The site on this RNase H type-1 domain-containing protein posed two chemical problems at once. It offered a β-strand whose backbone amides and carbonyls called for hydrogen-bond partners and, beside it, a helix with aromatic and aliphatic side chains to cover, all in the company of charged arginines. No experiments informed this work: every structure and every effect on binding is a computational prediction.

The target sequence was: MKIWIDGSGWNGRESKWIVVFEDGTIRRGSIPEERTNNQMEYEALINALKLADPGDEILTDSQLLVGHLKRGWRVKTQHLLPLFLKAKKLIEEKNIKLTWVPRRENLAGNLLESYEKV

The starting binder, a nanobody, was: EVQLQASGGGLVQAGGSLRLSCAASGSTGTIDLAAWYRQSPGKERELVAKSVGGRTKYADSVKGRFTISNDAAKNTVDLQMNSLKPEDTAVYYCNAIFLLSSGTIETYKAVWGQGTQVTVSS

The two are predicted to dock like this:
């Protein structure tokens, strides 16, 4: 099954994540604390990985997620390292395919915008 | 299982009116986002009207003629179509996002209805 993810850092009130499944199931959460965009991209990924079946595909418009988890980029930001290690473990255990998509093709990002732009 | 049923299509003369209705069934929760799309043969499905939290958006081609509304008592989303033109001929599809559970993590379900044909004769 395909799963789209998106994270949005602190907007003055909350930091948010969203996970959109191909079957129409949507999971979203928010944190009333300051978080960076990259932290929330990882939160979206981890929440998707917890719910994913083995062999599922996760689609993201985050270059950083794909860079760290697929392209071997070094995780230089210390607060991202625990998130990276958790995600890497789940990806390997479930044989998850992580795929980059442009923002216009990310259903999770598009859904988040649909609510904001009405 | 959540299902949407679209109805109210038919044949109408130009200048006439139709009201489309999209009814939810099953364990649905509440409608959080509702939309109507349409598709003519050989064309891509296009947004006609969208409703989120009482706010509405319409395609330019239908502004002032079409109105989307919710009926919370019936758990339906309606599209009132006035001053119909032959160009409005299409299959109309409703789409809704239901809030199934709230809390720290919210769960929603996006569902499409089957199409209903609208034909406007000149």
């Amino acid at each position: 099954m395909k799963i789209w993810i998106d994270g949005s850092g602190w907007n003055g009130r909350e930091s948010k994540w969203i996970v959109v499944f191909e079957d129409g199931t949507i999971r979203r959460g928010s944190i009333p604390e300051e978080r960076t965009n990259n932290q929330m991209e990882y939160e979206a990924l981890i929440n998707a990985l917890k719910l994913a079946d083995p062999g599922d595909e996760i689609l993201t418009d985050s270059q950083l997620l794909v860079g760290h988890l697929k392209r071997g980029w070094r995780v230089k930001t210390q607060h991202l390292l625990p998130l990276f290690l958790k995600a890497k473990k789940l990806i390997e255990e479930k044989n998850i395919k992580l795929t980059w998509v442009p923002r216009r093709e990310n259903l999770a990002g598009n859904l988040l915008e649909s609510y904001e732009k009405v | 299982e959540v299902q949407l049923q679209a109805s109210g299509g038919g044949l109408v003369q130009a200048g006439g009116s139709l009201r489309l209705s999209c009814a939810a069934s099953g364990s649905t929760g509440t409608i959080d986002l509702a939309a109507w799309y349409r598709q003519s043969p050989g064309k891509e499905r296009e947004l006609v009207a969208k409703s989120v939290g009482g706010r509405t958006k319409y395609a330019d081609s239908v502004k002032g003629r079409f109105t989307i509304s919710n009926d919370a008592a019936k758990n339906t989303v309606d599209l009132q179509m006035n001053s119909l033109k032959p160009e409005d001929t299409a299959v109309y599809y409703c789409n809704a996002i239901f809030l199934l559970s709230s809390g720290t993590i919210e769960t929603y379900k996006a569902v499409w209805g089957q199409g209903t044909q609208v034909t406007v004769s000149s």

Residues are numbered sequentially along each chain, without an antibody scheme. In the starting model, the binder's CDR3 ran along the target's strand, pairing backbone to backbone with G24, I26 and R28. CDR1 and CDR2 faced the target's helix around Y115 and the terminal V118. Each mutant was made from the best design so far, the incumbent, and judged against it.

The first change was T56I, in CDR2, where the threonine only grazed the target's V118. Versus the incumbent, the mutant was predicted to bind about equally well. The isoleucine made the same glancing contact, so the position was probably too peripheral for extra hydrophobic surface to pay. The threonine stayed.

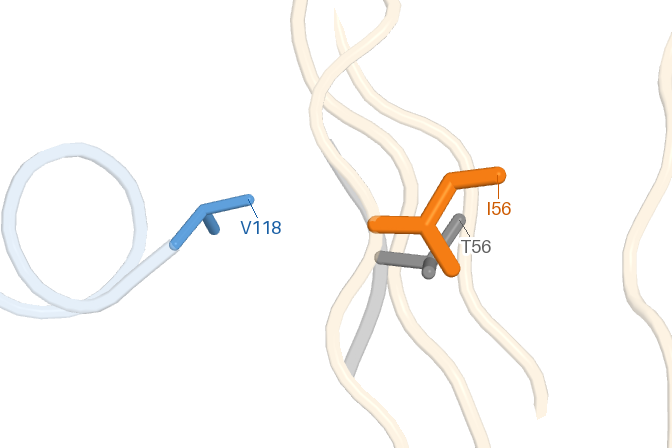
T56I near the target's V118, with the old side chain in gray, the new one in orange and target residues in blue. In every panel, a dashed line is a polar contact in that particular model; the text follows the consensus of the predictions, so the two can differ.

Next came A110P, in CDR3. The alanine lay against the target's G24 and shared a backbone hydrogen bond with it. The change brought a large loss of predicted affinity, and the complex could no longer be modelled with confidence. Proline has no amide hydrogen to donate and restricts the backbone, either of which could have spoiled the strand pairing.

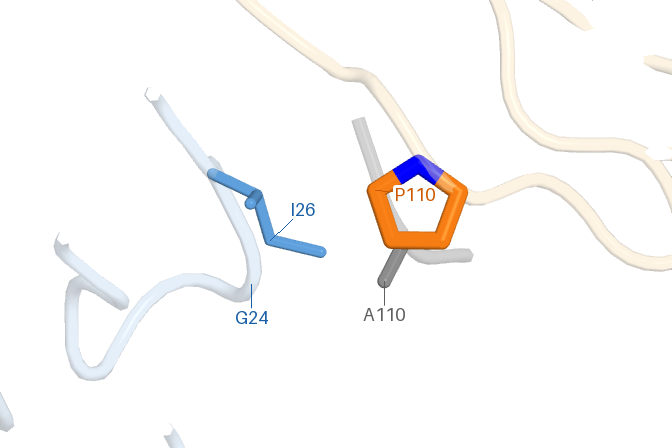
A110P with the target's G24 and I26.

E106P lay further along the same strand, where the glutamate held the target's R28 through both a backbone hydrogen bond and a salt bridge. The modelled interface was plausibly far less stable, and no reliable binding geometry emerged. Proline removed the charge and the amide hydrogen together, so their contributions could not be separated.

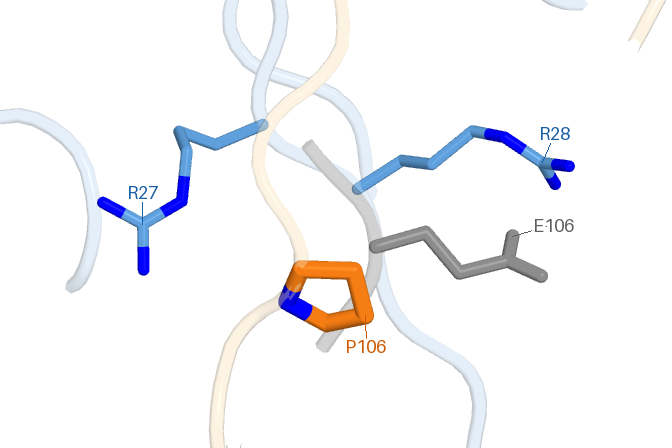
E106P with the target's R27 and R28.

A110N returned to the alanine that paired with and rested on the target's G24. This variant was predicted to engage the target more strongly than the incumbent did, and it took over. The asparagine kept the same backbone bond and packing, with no new interaction to explain the gain. Unlike proline, it did leave the backbone free to pair.

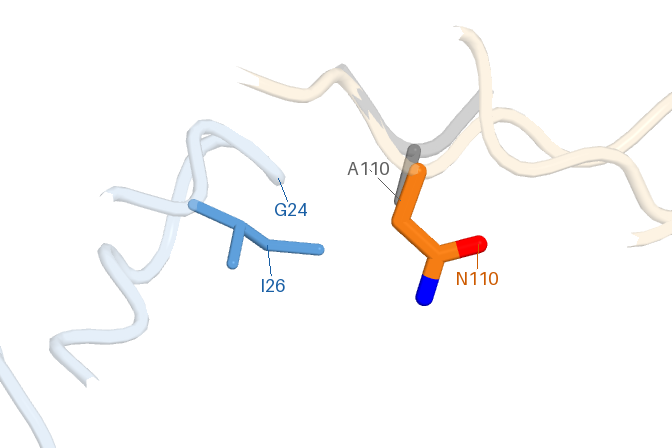
A110N beside the target's G24 and I26.

L33V altered a CDR1 leucine that leaned on the target's Y115. Honestly, the prediction looked like a step backward. The valine still reached Y115, but the binder's D32 lost its hydrogen bond and packing there, and its V52 also let go of the ring. A salt bridge from the binder's E106 to the target's R28, which had lapsed in the incumbent, returned without making up the difference. The longer leucine probably helped seat its neighbors around the tyrosine, and it was retained.

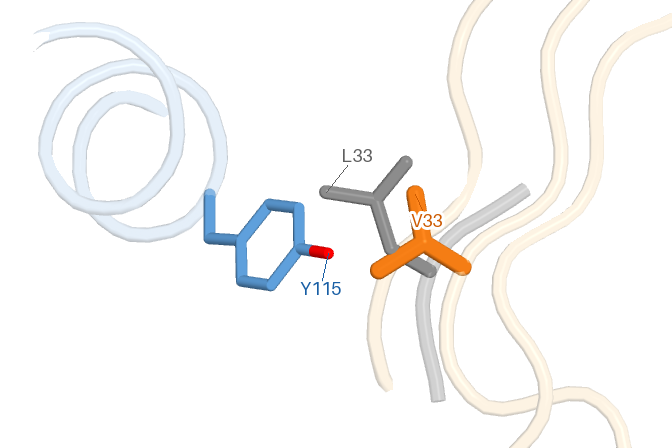
L33V against the target's Y115.

Y108L changed the middle of the CDR3 strand, where the tyrosine paired with the backbone of the target's I26 and lay across I26 and R28. Versus the incumbent, it was predicted to bind better, and it was carried forward alongside N110. The leucine preserved those contacts, while the binder's D32 gained a salt bridge to R28 and its E106 now both packed and formed a salt bridge with that arginine. Removing the bulky ring may have let R28 settle between the two carboxylates.

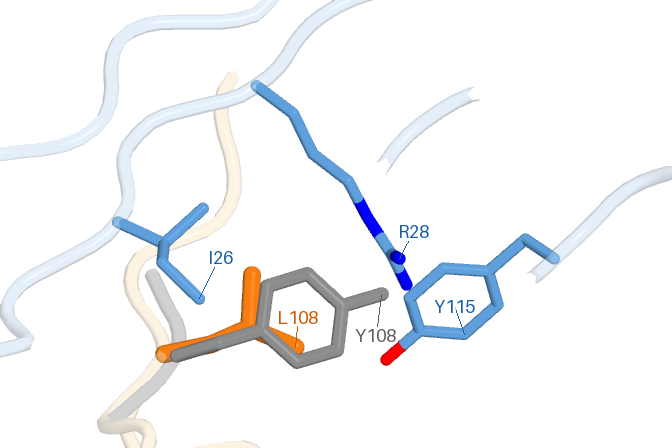
Y108L with the target's I26, R28 and Y115.

L100P involved a CDR3 leucine that had no consistent contact with the target. Predicted affinity fell sharply, and the mutant found no trustworthy placement. No lost contact accounted for this. Proline may instead have distorted the loop that presented the pairing strand, a reminder that a residue can matter without touching the target.

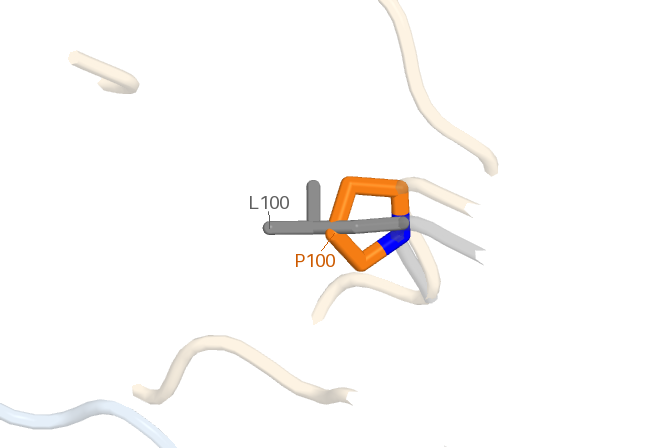
L100P, with no target residue close enough to be drawn.

I97R, at the base of CDR3, replaced an isoleucine nestled against the target's I26, L111 and Y115. The computed interface was plausibly much less stable, with no dependable model of the complex. The isoleucine had spanned the target's strand and helix, and a long, charged side chain was probably a poor match in both shape and polarity for that hydrophobic junction.

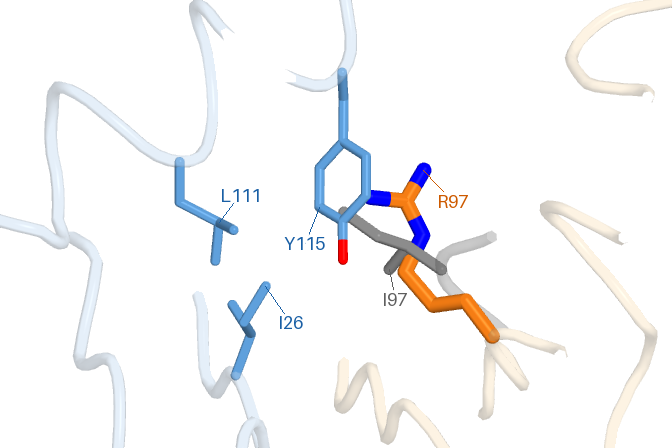
I97R among the target's I26, L111 and Y115.

T104Q changed a CDR3 threonine that merely brushed the target's R28, G29 and S30. The variant was predicted to engage the target about as strongly as the incumbent did. The glutamine brushed the same residues, its extra reach apparently finding no partner at this edge of the site, and the change was not kept.

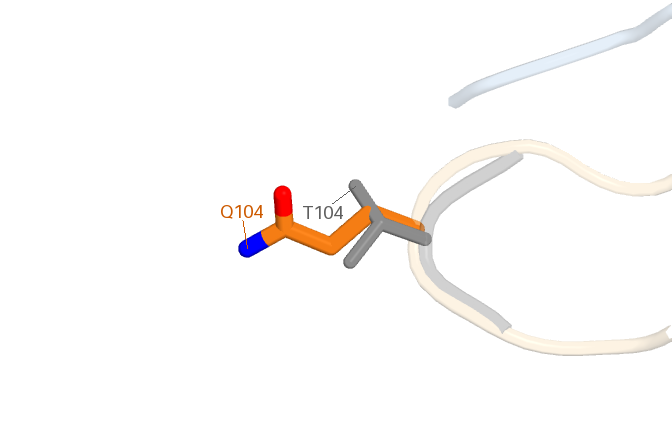
T104Q, with no target residue within drawing range.

R55F took up a CDR2 arginine that rested on the target's V118 and hydrogen-bonded to its backbone. Frankly, the computed result looked like a setback. The phenylalanine made no lasting contact, and the binder's K50 also came away from V118. The binder's L33 and K50 picked up contacts with the target's S114, but these did not compensate. The exposed chain end probably suited a flexible, positively charged side chain better than a rigid, nonpolar ring.

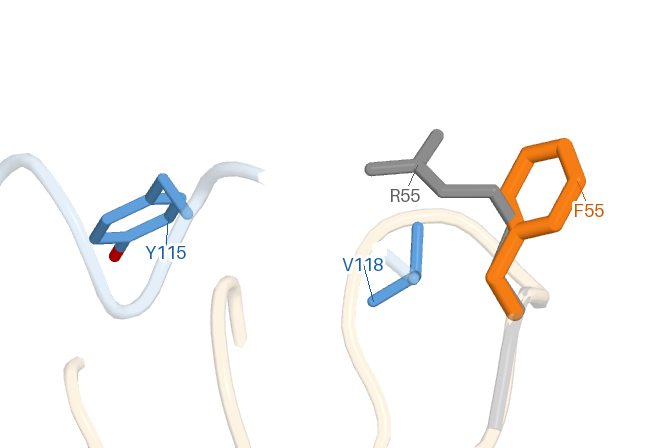
R55F near the target's Y115 and V118.

D32N altered the CDR1 aspartate that formed a salt bridge with the target's R28 while hydrogen-bonding to and packing against Y115. Versus the incumbent, the mutant was predicted to bind far worse. The asparagine held neither partner. The binder's I97 lost the target's I26 and L111, and its V52 slid from Y115 to E116, while its K50 found the backbone of Y115 and K117. Since asparagine is nearly the same shape as aspartate, the carboxylate itself appeared to hold the binder in register.

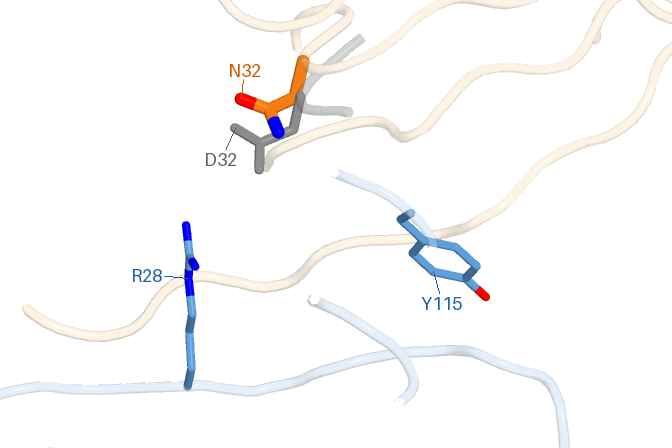
D32N with the target's R28 and Y115.

V52G removed a CDR2 side chain that sat against the target's Y115 and V118. The result was a steep drop in predicted affinity. The glycine scarcely reached V118 and left Y115 altogether, although the binder's L33 gained a contact with V118. The likely cost was a gap in the hydrophobic packing, perhaps compounded by a floppier backbone.

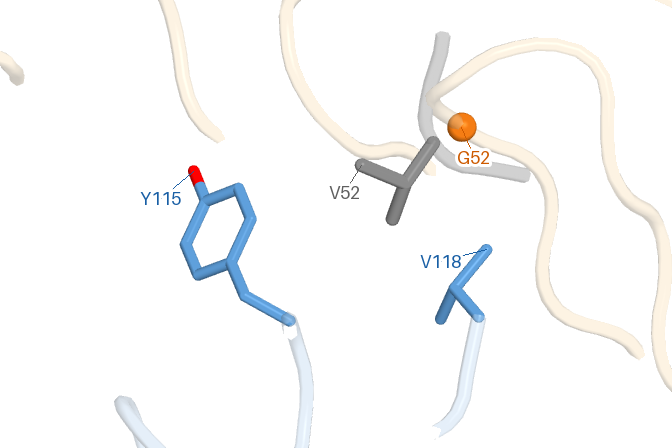
V52G with the target's Y115 and V118.

R55K revisited the arginine that packed and hydrogen-bonded at the target's V118. The modelled interface was plausibly as stable as before, and the arginine stayed. The lysine only skimmed V118, while the binder's K50 gained a hydrogen bond to the backbone of the target's S114. Taken with the phenylalanine result, this suggested that charge or flexibility mattered more here than the arginine's particular hydrogen bond.

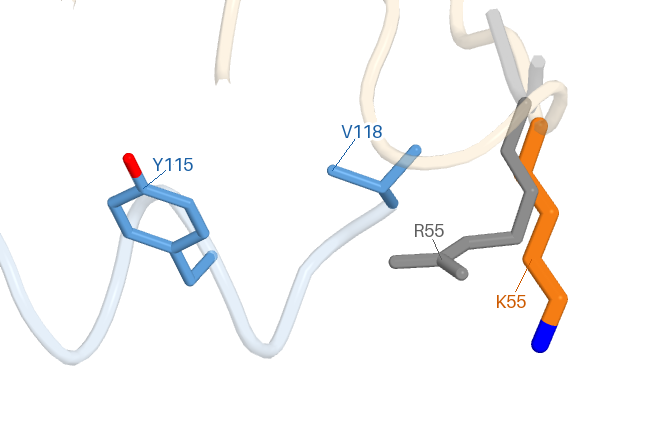
R55K near the target's Y115 and V118.

L108M changed the leucine that paired with the target's I26 and covered I26 and R28. This variant was predicted to engage the target less strongly than the incumbent did, and was set aside. Methionine made the same contacts, but the binder's E106 no longer packed against R28. A compact, branched side chain seemed to organize this spot better than either a flexible thioether or the original aromatic ring.

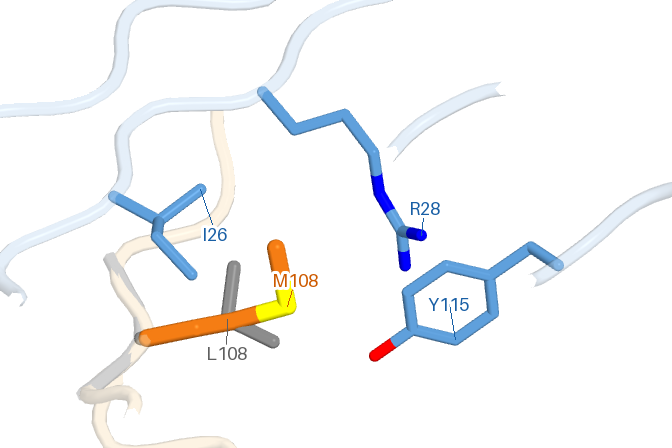
L108M with the target's I26, R28 and Y115.

D32I put a hydrophobe in place of the aspartate linking the target's R28 and Y115. Honestly, the prediction looked like a long step backward, and no credible bound arrangement was found. An isoleucine side chain could offer neither a salt bridge nor a hydrogen bond. As with asparagine, the missing carboxylate was the likely cause.

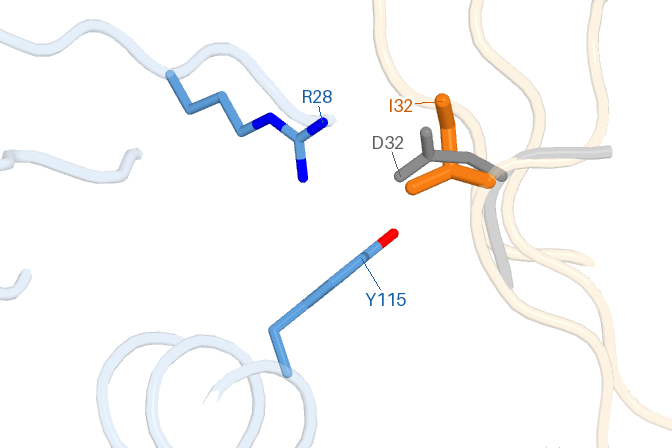
D32I laid onto the incumbent's pose, with the target's R28 and Y115.

I97L swapped the isoleucine touching the target's I26, L111 and Y115 for its isomer. Versus the incumbent, it was predicted to bind far worse. The leucine touched all three residues, so the contacts did not explain the loss. Since arginine also fared badly, the position may have depended on isoleucine's exact shape, or on the preference of a β-branched residue for an extended backbone.

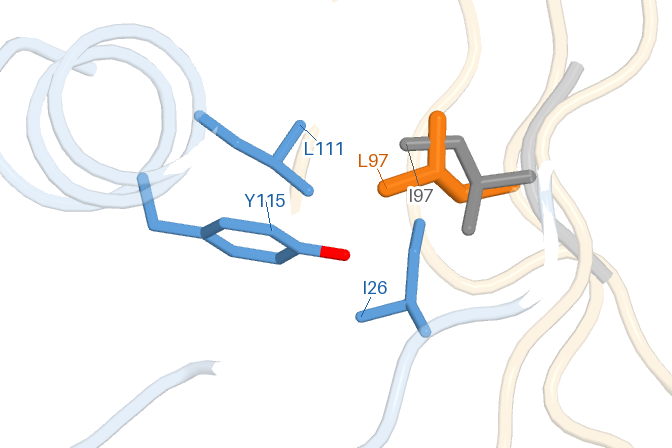
I97L among the target's I26, L111 and Y115.

The best design overall therefore carried A110N and Y108L. It was predicted to bind far better than the starting nanobody, and its interface was modelled with confidence.

Its sequence was: EVQLQASGGGLVQAGGSLRLSCAASGSTGTIDLAAWYRQSPGKERELVAKSVGGRTKYADSVKGRFTISNDAAKNTVDLQMNSLKPEDTAVYYCNAIFLLSSGTIETLKNVWGQGTQVTVSS

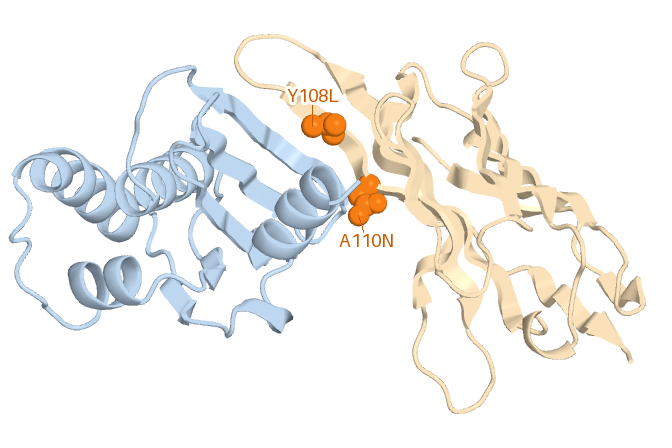
The whole final complex, with the target in pale blue, the binder in pale orange and the side chains that differ from the start as orange spheres.

Along the target's strand, the predictions favored a CDR3 whose positions 106, 108 and 110 paired with the backbone of R28, I26 and G24. Leucine was preferred at 108 over tyrosine or methionine, and asparagine at 110 over alanine. The target's R28 was met by two binder carboxylates, E106 and D32, with D32 also holding the target's Y115. The binder's I105, T107 and K109 added contacts with the target's W17, R27 and D23 respectively, but were never varied.

Toward the helix, the predictions favored closely fitted aliphatic side chains on the binder: isoleucine at 97, leucine at 33 and valine at 52, all gathered around the target's Y115. Arginine or lysine served at binder position 55, near the target's V118, while the single changes tried at the peripheral positions 56 and 104 made little difference. The things to avoid were proline at 100, 106 or 110, a neutral residue at 32, phenylalanine at 55, and any shrinking, charging or reshaping of the side chains packed against the target's Y115.